The binding site on this SCP domain-containing protein from Alphaproteobacteria posed a mixed chemical problem. It was built mostly from loops, in which charged side chains and exposed backbone lay beside nonpolar patches, and a nanobody had to accommodate them all. The structures and binding outcomes described here were computed from models of the interface, not measured.

Target sequence: MSRQWARRVLGVVLLASAPAIMGASDFTGRFEQRVLAAHNRERSALGIAPLRWDPALAASARLWAAHLSASGRFEHAPERADEPQGENLWAGTRGYYGLEAMVDGWVREKRYFRPGTFPHNSTTGRVEDVGHYTQLVWRETRRVGCALASGTREDVLVCRYSEAGNYIGERPF

Starting nanobody: QLQLVESGGGLVQAGGSMRLSCAASRNTYNLVVGWHRQAPGKQRELVAKIHRGSTKYADSVKGRFTISRDNTKNTVYLQMNSLKVEDTAVYYCAAQSLKSILGYWGQGTQVTVSS

The two are predicted to dock like this:
């Protein structure tokens, strides 16, 4: 277990009670807005069209996030032919990371990114070191939906993308 | 573990036709399957891919090549018509998962188009 991800406690955030009147749609809207903004901040910096939220992608992400949280596994979902989707995964110590920090974990792969045809986009020689970033900035991807599941020890963020990115032989942008 | 075996390559005269087959060791219905090619001294390039009922082609082969899938035989085909000398290359079958970005490659089959 890497302790590097569990540096500062976000207790102030966890201790701050929202007024009891917030509805589920308000809570979901704030999650959606924050995750979407984090994606679109990087895309805007590159001059790439912003993603739009897709509730169906979010629902599928929720099922997988629940599975990972319950099983303790950290693995991508099996590919389903019904609807091709890209997927980014993040896991870390429960309660230690905000949503923006989770997405930033994918954006920081930019430091290893080089332009070119997927999967040849990593200065390290390993596409795994940039594969979250290439999906996040994939030009042809139009929609995103994400879900966060909290387990006993870890938070797990799952994001699903459509059109899927990371097609072999194509350029991210 | 998925294994892919290409067949059907060989020598053909310009203007001719050839059909490549990519036999998979198990069902690839849920994967993106594509044909790629590498000419001498050039980088490997996507030729055509099939993903469910959707296909995409490189501009250089549109109207001449057709990718198709027979799920009952776990086989993907590339029908190549109106072949040109520039189509000479080693043709590779690839299958990939979009979520895990895992890619599987065959060993390749040579296609040589003579004038």
């Amino acid at each position: 277990m890497s302790r590097q991800w569990a540096r500062r406690v976000l207790g102030v955030v966890l201790l701050a009670s929202a007024p009891a009147i917030m509805g589920a749609s308000d809570f979901t809207g704030r999650f959606e807005q924050r995750v979407l903004a984090a994606h679109n901040r990087e895309r805007s910096a590159l001059g790439i069209a912003p993603l739009r939220w897709d509730p169906a992608l979010a629902a599928s992400a929720r099922l997988w996030a629940a599975h990972l949280s319950a099983s303790g596994r950290f693995e991508h979902a099996p590919e389903r032919a019904d609807e091709p989707q890209g997927e980014n995964l993040w896991a870390g110590t429960r309660g230690y990371y905000g949503l923006e920090a989770m997405v930033d974990g994918w954006v920081r792969e930019k430091r290893y990114f080089r332009p070119g045809t997927f999967p040849h986009n990593s200065t390290t020689g390993r596409v795994e070191d940039v594969g979250h970033y290439t999906q996040l900035v994939w030009r042809e991807t139009r929609r995103v939906g994400c879900a966060l599941a909290s387990g006993t020890r870890e938070d797990v963020l799952v994001c699903r993308y459509s059109e899927a990115g990371n097609y072999i032989g194509e350029r991210p942008f | 573990q998925l294994q892919l075996v290409e067949s059907g390559g060989g020598l053909v005269q310009a203007g001719g036709s050839m059909r490549l087959s990519c036999a998979a060791s198990r069902n690839t219905y849920n994967l993106v399957v594509g044909w790629h090619r590498q000419a001498p001294g050039k980088q490997r390039e996507l030729v055509a891919k099939i993903h469910r009922g959707s296909t995409k082609y490189a501009d250089s082969v549109k109207g001449r090549f057709t990718i198709s899938r027979d799920n009952t035989k776990n086989t993907v085909y590339l029908q190549m018509n109106s072949l040109k000398v520039e189509d000479t290359a080693v043709y590779y079958c690839a299958a990939q998962s979009l979520k895990s970005i895992l890619g599987y490659w065959g060993q390749g089959t040579q296609v040589t188009v003579s004038s």

Numbering runs sequentially along each chain. At the start, the binder's CDR3 reached from target His76 and Glu79 across to Tyr167 and Ile168. CDR1 and CDR2 met the target around Ala81 and Tyr167, and CDR2 also formed salt bridges with target Glu170. Every change was made in the binder, and each step was built on and compared with the best design so far.

## Step 1: Ile101→Leu

Ile101→Leu in CDR3 increased predicted affinity and was kept. Isoleucine had rested against target Phe118, Val127 and Asn166, whereas leucine lay against Val127 and Glu128. The two are equal in size, so the later branching of leucine may have fitted this helical patch better.

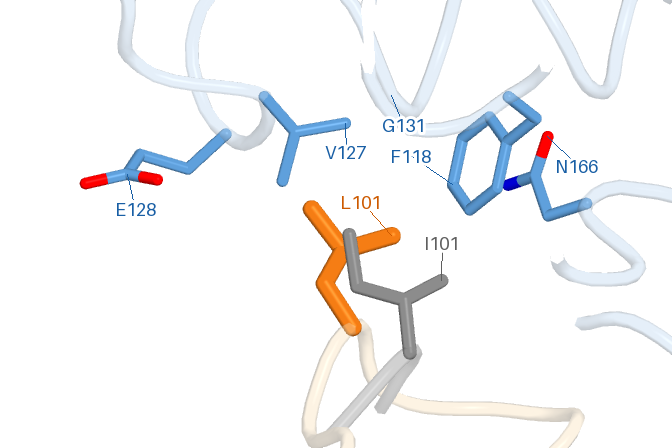
Ile101→Leu, with the old side chain in gray, the new in orange, and target residues including Phe118, Val127 and Glu128 in blue. Dashes in these pictures mark polar contacts in a single prediction; some don't hold up in repeat predictions, and the text doesn't count them.

## Step 2: His51→Arg and Gly103→Gln

With His51→Arg in CDR2 and Gly103→Gln in CDR3, predicted affinity increased, and both were carried forward. Arginine touched target Pro84 as histidine had, while glutamine packed against target Ile168, which glycine had only grazed. The added packing may have helped, but the two effects were not separated.

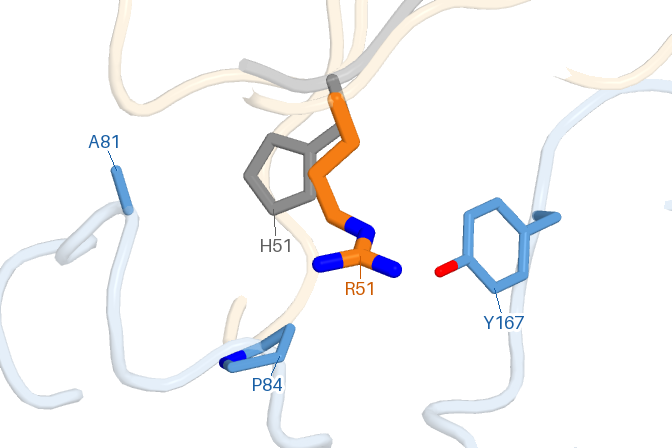
His51→Arg beside target Ala81, Pro84 and Tyr167.

## Step 3: Asn30→His and Ser100→Leu

Pairing Asn30→His in CDR1 with Ser100→Leu in CDR3 decreased predicted affinity sharply. The asparagine had hydrogen-bonded to the backbone of target Ala81, and the serine had touched target His76. Larger residues may have crowded this loop, but the variant could not be placed reliably, and it was dropped.

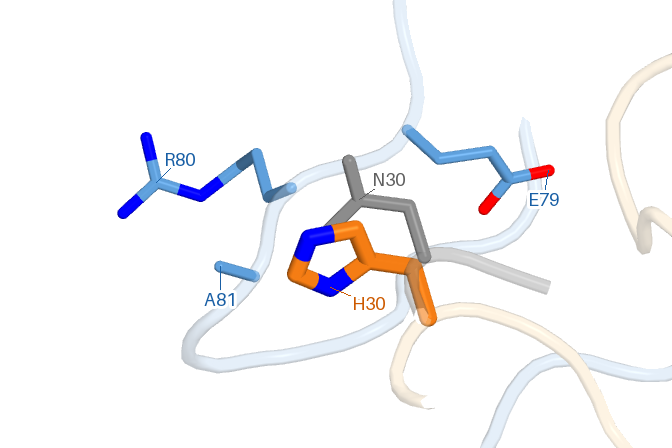
Asn30→His with target Glu79, Arg80 and Ala81.

## Step 4: Arg52→Gly

Arg52→Gly in CDR2 brought an increase in predicted affinity and was retained. Arginine had leaned on target Ala81, which glycine scarcely reached. Elsewhere, binder Lys99 gained packing against target His76, while other contacts disappeared. The contacts did not clearly explain the gain.

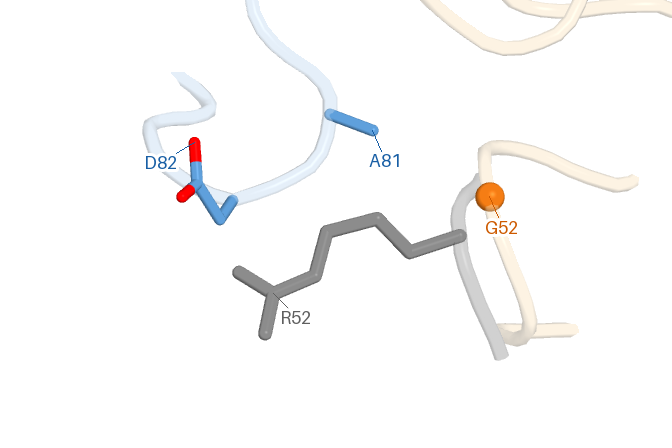
Arg52→Gly near target Ala81 and Asp82.

## Step 5: Asn30→Trp and Lys99→Asn

After Asn30→Trp in CDR1 and Lys99→Asn in CDR3, predicted affinity decreased greatly, and neither was kept. The lysine had lain among target His76, Ala77, Gln85, Glu87 and Arg160, forming a salt bridge with Glu79. Asparagine is shorter and neutral, and tryptophan added bulk at position 30, but without a dependable model of the complex the cause stayed open.

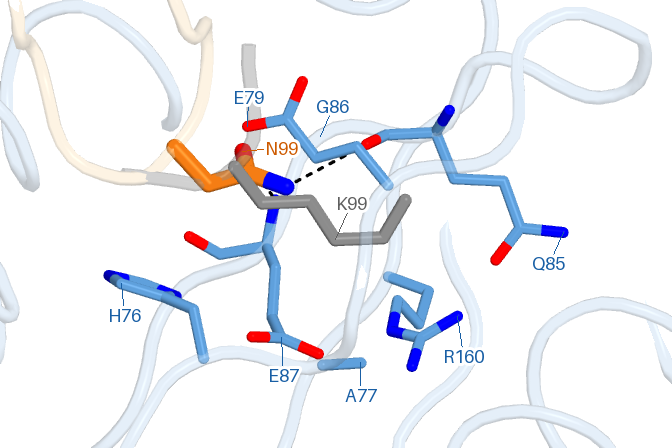
Lys99→Asn among target His76, Glu79, Glu87 and Arg160.

## Step 6: Gln96→Tyr and Lys99→Tyr

The CDR3 changes Gln96→Tyr and Lys99→Tyr caused a large decrease in predicted affinity and were discarded. Glutamine had hydrogen-bonded to the backbone of target Asn166 and Ile168. No trustworthy binding arrangement emerged, perhaps because rigid rings could replace neither that amide nor the lysine's charge.

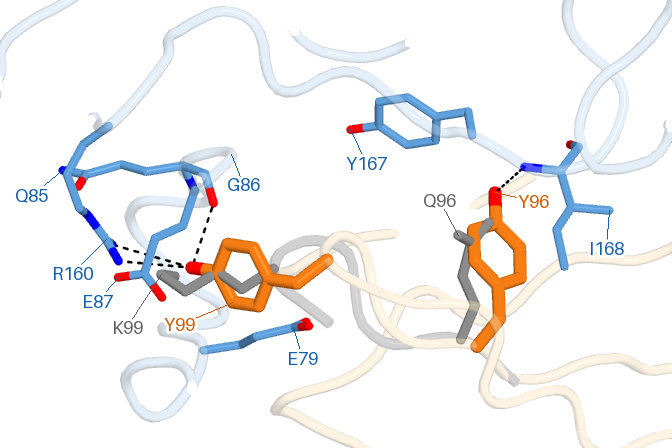
Gln96→Tyr and Lys99→Tyr with target Glu79, Glu87, Tyr167 and Ile168.

## Step 7: Val32→Tyr and Leu98→Tyr

Val32→Tyr in CDR1 and Leu98→Tyr in CDR3 together decreased predicted affinity steeply and were set aside. Both original residues had touched target Tyr167, but the new Tyr98 left it for target Glu79 and Pro84. Hydrogen bonds shifted too, with binder Ser97 losing its bond to target Glu79 and binder Lys99 its bond to target His76. The rings probably displaced their neighbours.

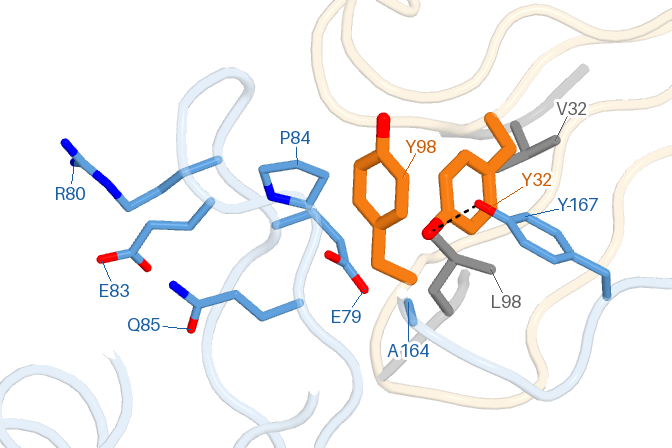
Val32→Tyr and Leu98→Tyr near target Glu79, Pro84, Ala164 and Tyr167.

## Step 8: Ser97→Glu and Gln103→Leu

Ser97→Glu and Gln103→Leu, both in CDR3, left predicted affinity about level and were not adopted. Glutamate gave up serine's hydrogen bond to target Glu79 and set a like charge beside it. Leucine covered target Pro119 and Ile168 as glutamine had, suggesting that this contact did not need an amide.

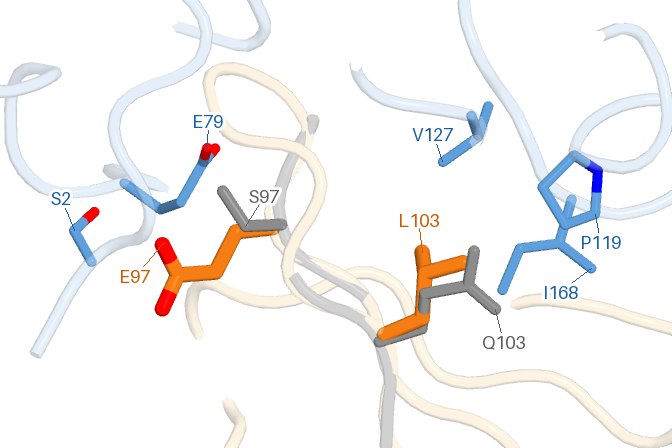
Ser97→Glu and Gln103→Leu with target Glu79, Pro119 and Ile168.

## Step 9: Leu98→Phe

Leu98→Phe decreased predicted affinity, so leucine stayed. The backbone hydrogen bond to target Glu79 survived, but the ring lost target Tyr167 and settled against Glu79 and Gly86, still touching Ala164. A branched aliphatic side chain seemed to suit this space better than a flat ring.

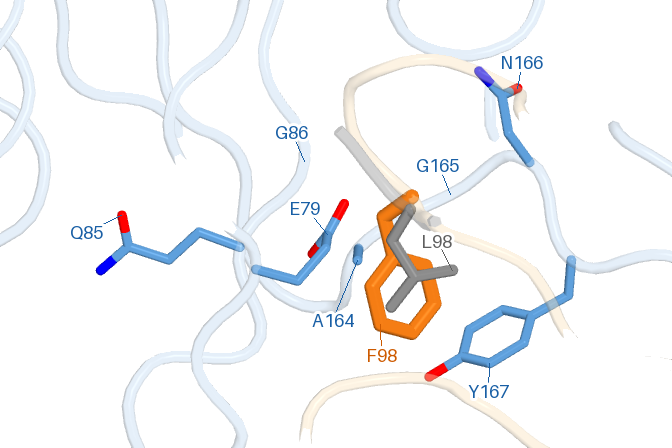
Leu98→Phe amid target Glu79, Gly86, Ala164 and Tyr167.

## Step 10: Ser97→Glu

On its own, Ser97→Glu made little difference to predicted affinity and was not kept. Again a hydrogen bond to target Glu79 gave way to neighbouring negative charges, while binder Leu101 picked up target Phe118. The serine's bond was apparently dispensable.

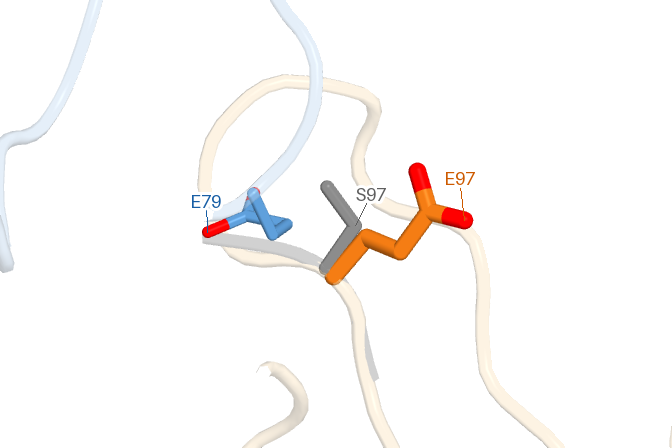
Ser97→Glu next to target Glu79.

## Step 11: Arg51→Lys and Ser100→Lys

When Arg51→Lys was combined with Ser100→Lys, predicted affinity decreased, and the pair was dropped. In the best design so far, arginine touched target Ala81 and Pro84 and hydrogen-bonded to Tyr167. Its replacement kept Pro84 and formed a salt bridge with target Glu79, while binder Lys100 only brushed target His76, where serine had packed. The new bridge evidently did not offset the losses.

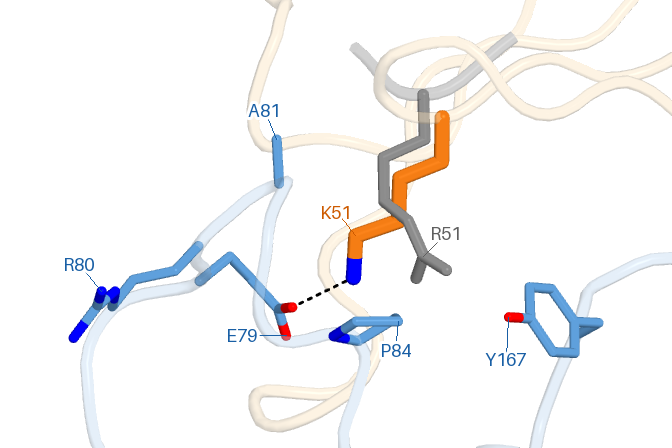
Arg51→Lys with target Glu79, Ala81, Pro84 and Tyr167.

## Step 12: Lys99→Leu

Lys99→Leu led to a decrease in predicted affinity and was rejected. Leucine preserved the backbone hydrogen bonds to target His76 and Glu79, but lost the salt bridge and the contacts with target Ala77, Gln85 and Arg160. Length and positive charge both probably mattered, despite the like charge on Arg160.

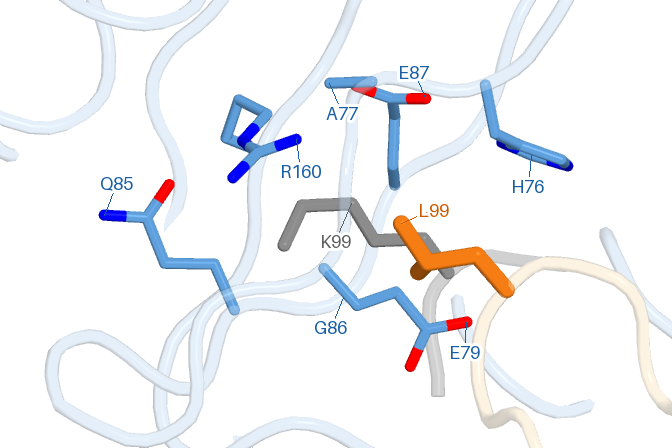
Lys99→Leu among target His76, Glu79, Gln85 and Arg160.

## Step 13: Leu98→Phe and Leu101→Val

With Leu98→Phe and Leu101→Val, predicted affinity decreased substantially, and both leucines remained. This time the ring kept target Tyr167, while the shorter valine traded target Gly131 for Phe118. The drop exceeded that for Leu98→Phe alone, suggesting that valine added a cost in this pairing.

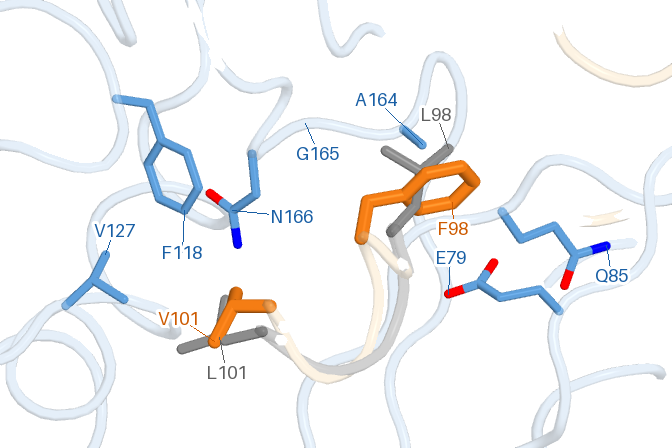
Leu98→Phe and Leu101→Val with target Glu79, Phe118, Val127 and Ala164.

## Step 14: Lys99→His

Lys99→His decreased predicted affinity and was not carried forward. Histidine added hydrogen bonds to the backbone of target Ala77 and Gln85 but, being mostly neutral, made no salt bridge with Glu79. Binder Leu31, Ser97 and Leu98 also lost packing, which may have contributed.

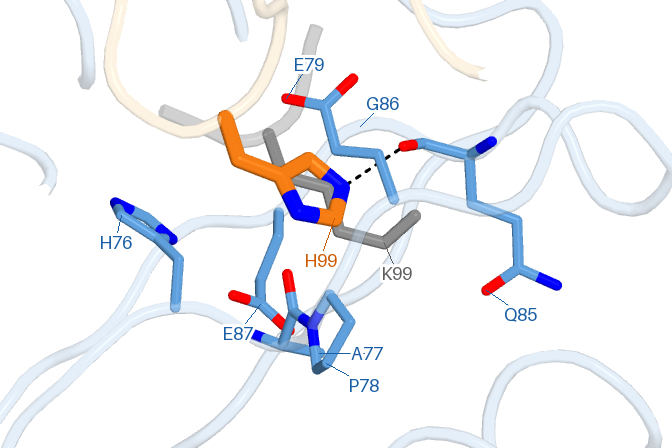
Lys99→His beside target Ala77, Glu79 and Gln85.

## Step 15: Arg51→Trp

After Arg51→Trp, predicted affinity was essentially unchanged, and arginine stayed. Tryptophan held on to target Pro84 without the contact to Ala81 or the hydrogen bond to Tyr167, and binder Leu101 gained target Trp5 and Phe118. Position 51 did not appear to require a charge.

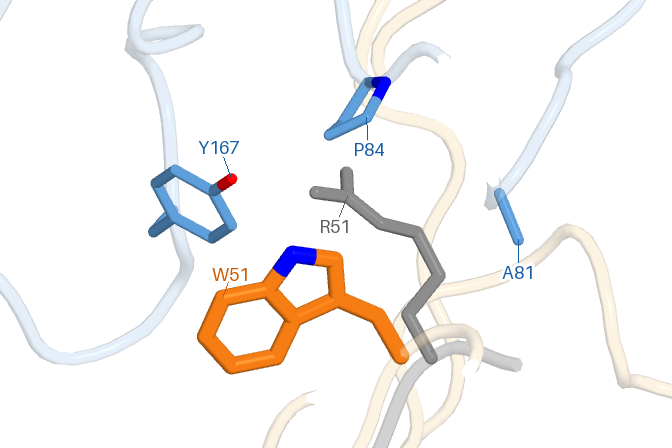
Arg51→Trp near target Ala81, Pro84 and Tyr167.

## Step 16: Asn30→Ser and Lys99→Arg

Asn30→Ser with Lys99→Arg produced a decrease in predicted affinity, and both were discarded. Serine lost the hydrogen bond to target Ala81 and hardly reached that loop. Arginine bonded to the backbone of target Ala77, Pro78 and Gln85 but, although positive, formed no salt bridge with Glu79. Either loss could have been responsible.

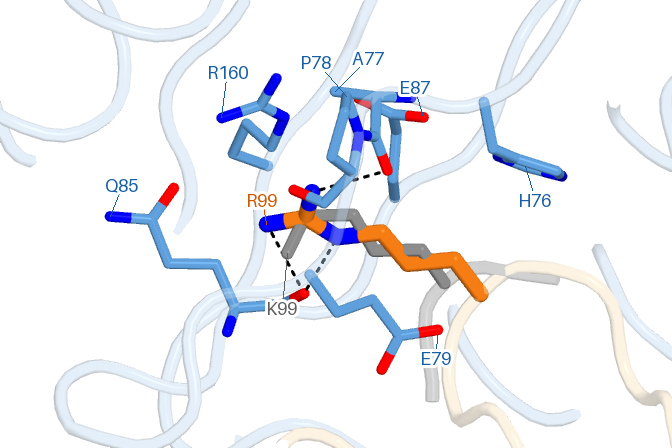
Lys99→Arg with target Ala77, Pro78, Glu79 and Gln85.

## Step 17: Lys49→Phe and Arg51→Met

The CDR2 changes Lys49→Phe and Arg51→Met increased predicted affinity and were kept. Phenylalanine stayed against target Tyr167 without lysine's salt bridge to Glu170. Methionine covered target Ala81 and Pro84 without arginine's hydrogen bond. Binder Leu101 also gained target Trp5 and Phe118, and binder Leu102 reached target Ser2. Nonpolar side chains may have better matched the hydrophobic surface facing CDR2, though neither change was tested alone.

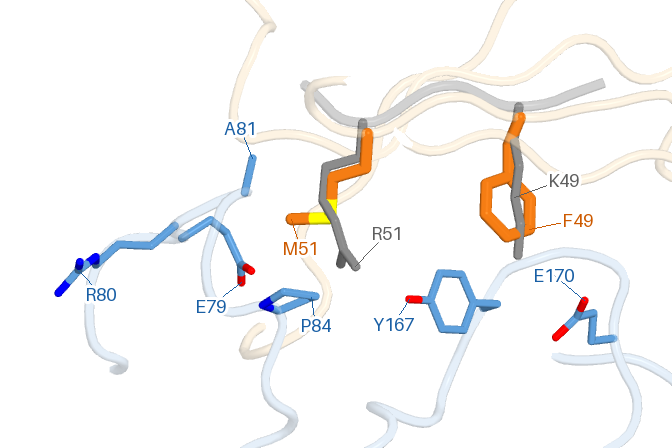
Lys49→Phe and Arg51→Met with target Ala81, Pro84, Tyr167 and Glu170.

## The resulting design and the target's preferences

The best design overall came from step 17 and differed from the start by Lys49→Phe, His51→Met, Arg52→Gly, Ile101→Leu and Gly103→Gln. Its predicted affinity was far higher than that of the starting nanobody, and its interface was modelled with confidence.

Final sequence: QLQLVESGGGLVQAGGSMRLSCAASRNTYNLVVGWHRQAPGKQRELVAFIMGGSTKYADSVKGRFTISRDNTKNTVYLQMNSLKVEDTAVYYCAAQSLKSLLQYWGQGTQVTVSS

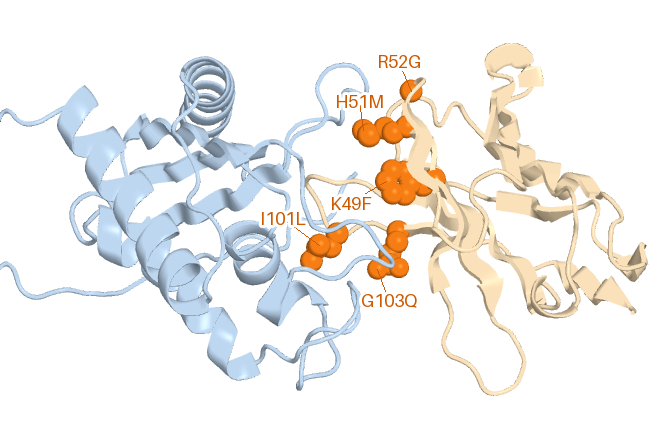
The final complex, with the target in pale blue, the binder in pale orange and side chains that differ from the start as orange spheres.

The predictions favored an interface centred on CDR3. Binder Lys99 paired with target Glu79, and binder Leu98 fitted against target Ala164 and Tyr167. Every variant that replaced either fared worse. The amides of binder Asn30 and Gln96 bonded to target backbone and seemed worth preserving, although they were only changed alongside other residues.

Around this core, the predictions favored leucine at binder position 101 against target Val127 and Glu128, and glycine over arginine at 52. As parts of paired changes, they also favored a side chain at 103 that reached target Ile168, and nonpolar residues at 49 and 51 over target Tyr167 and Pro84. Binder positions 51, 97 and 103 tolerated some variety. The changes to avoid were aromatic rings at 98, loss of the lysine at 99 and, less certainly, extra bulk at 30, 32, 96 or 100.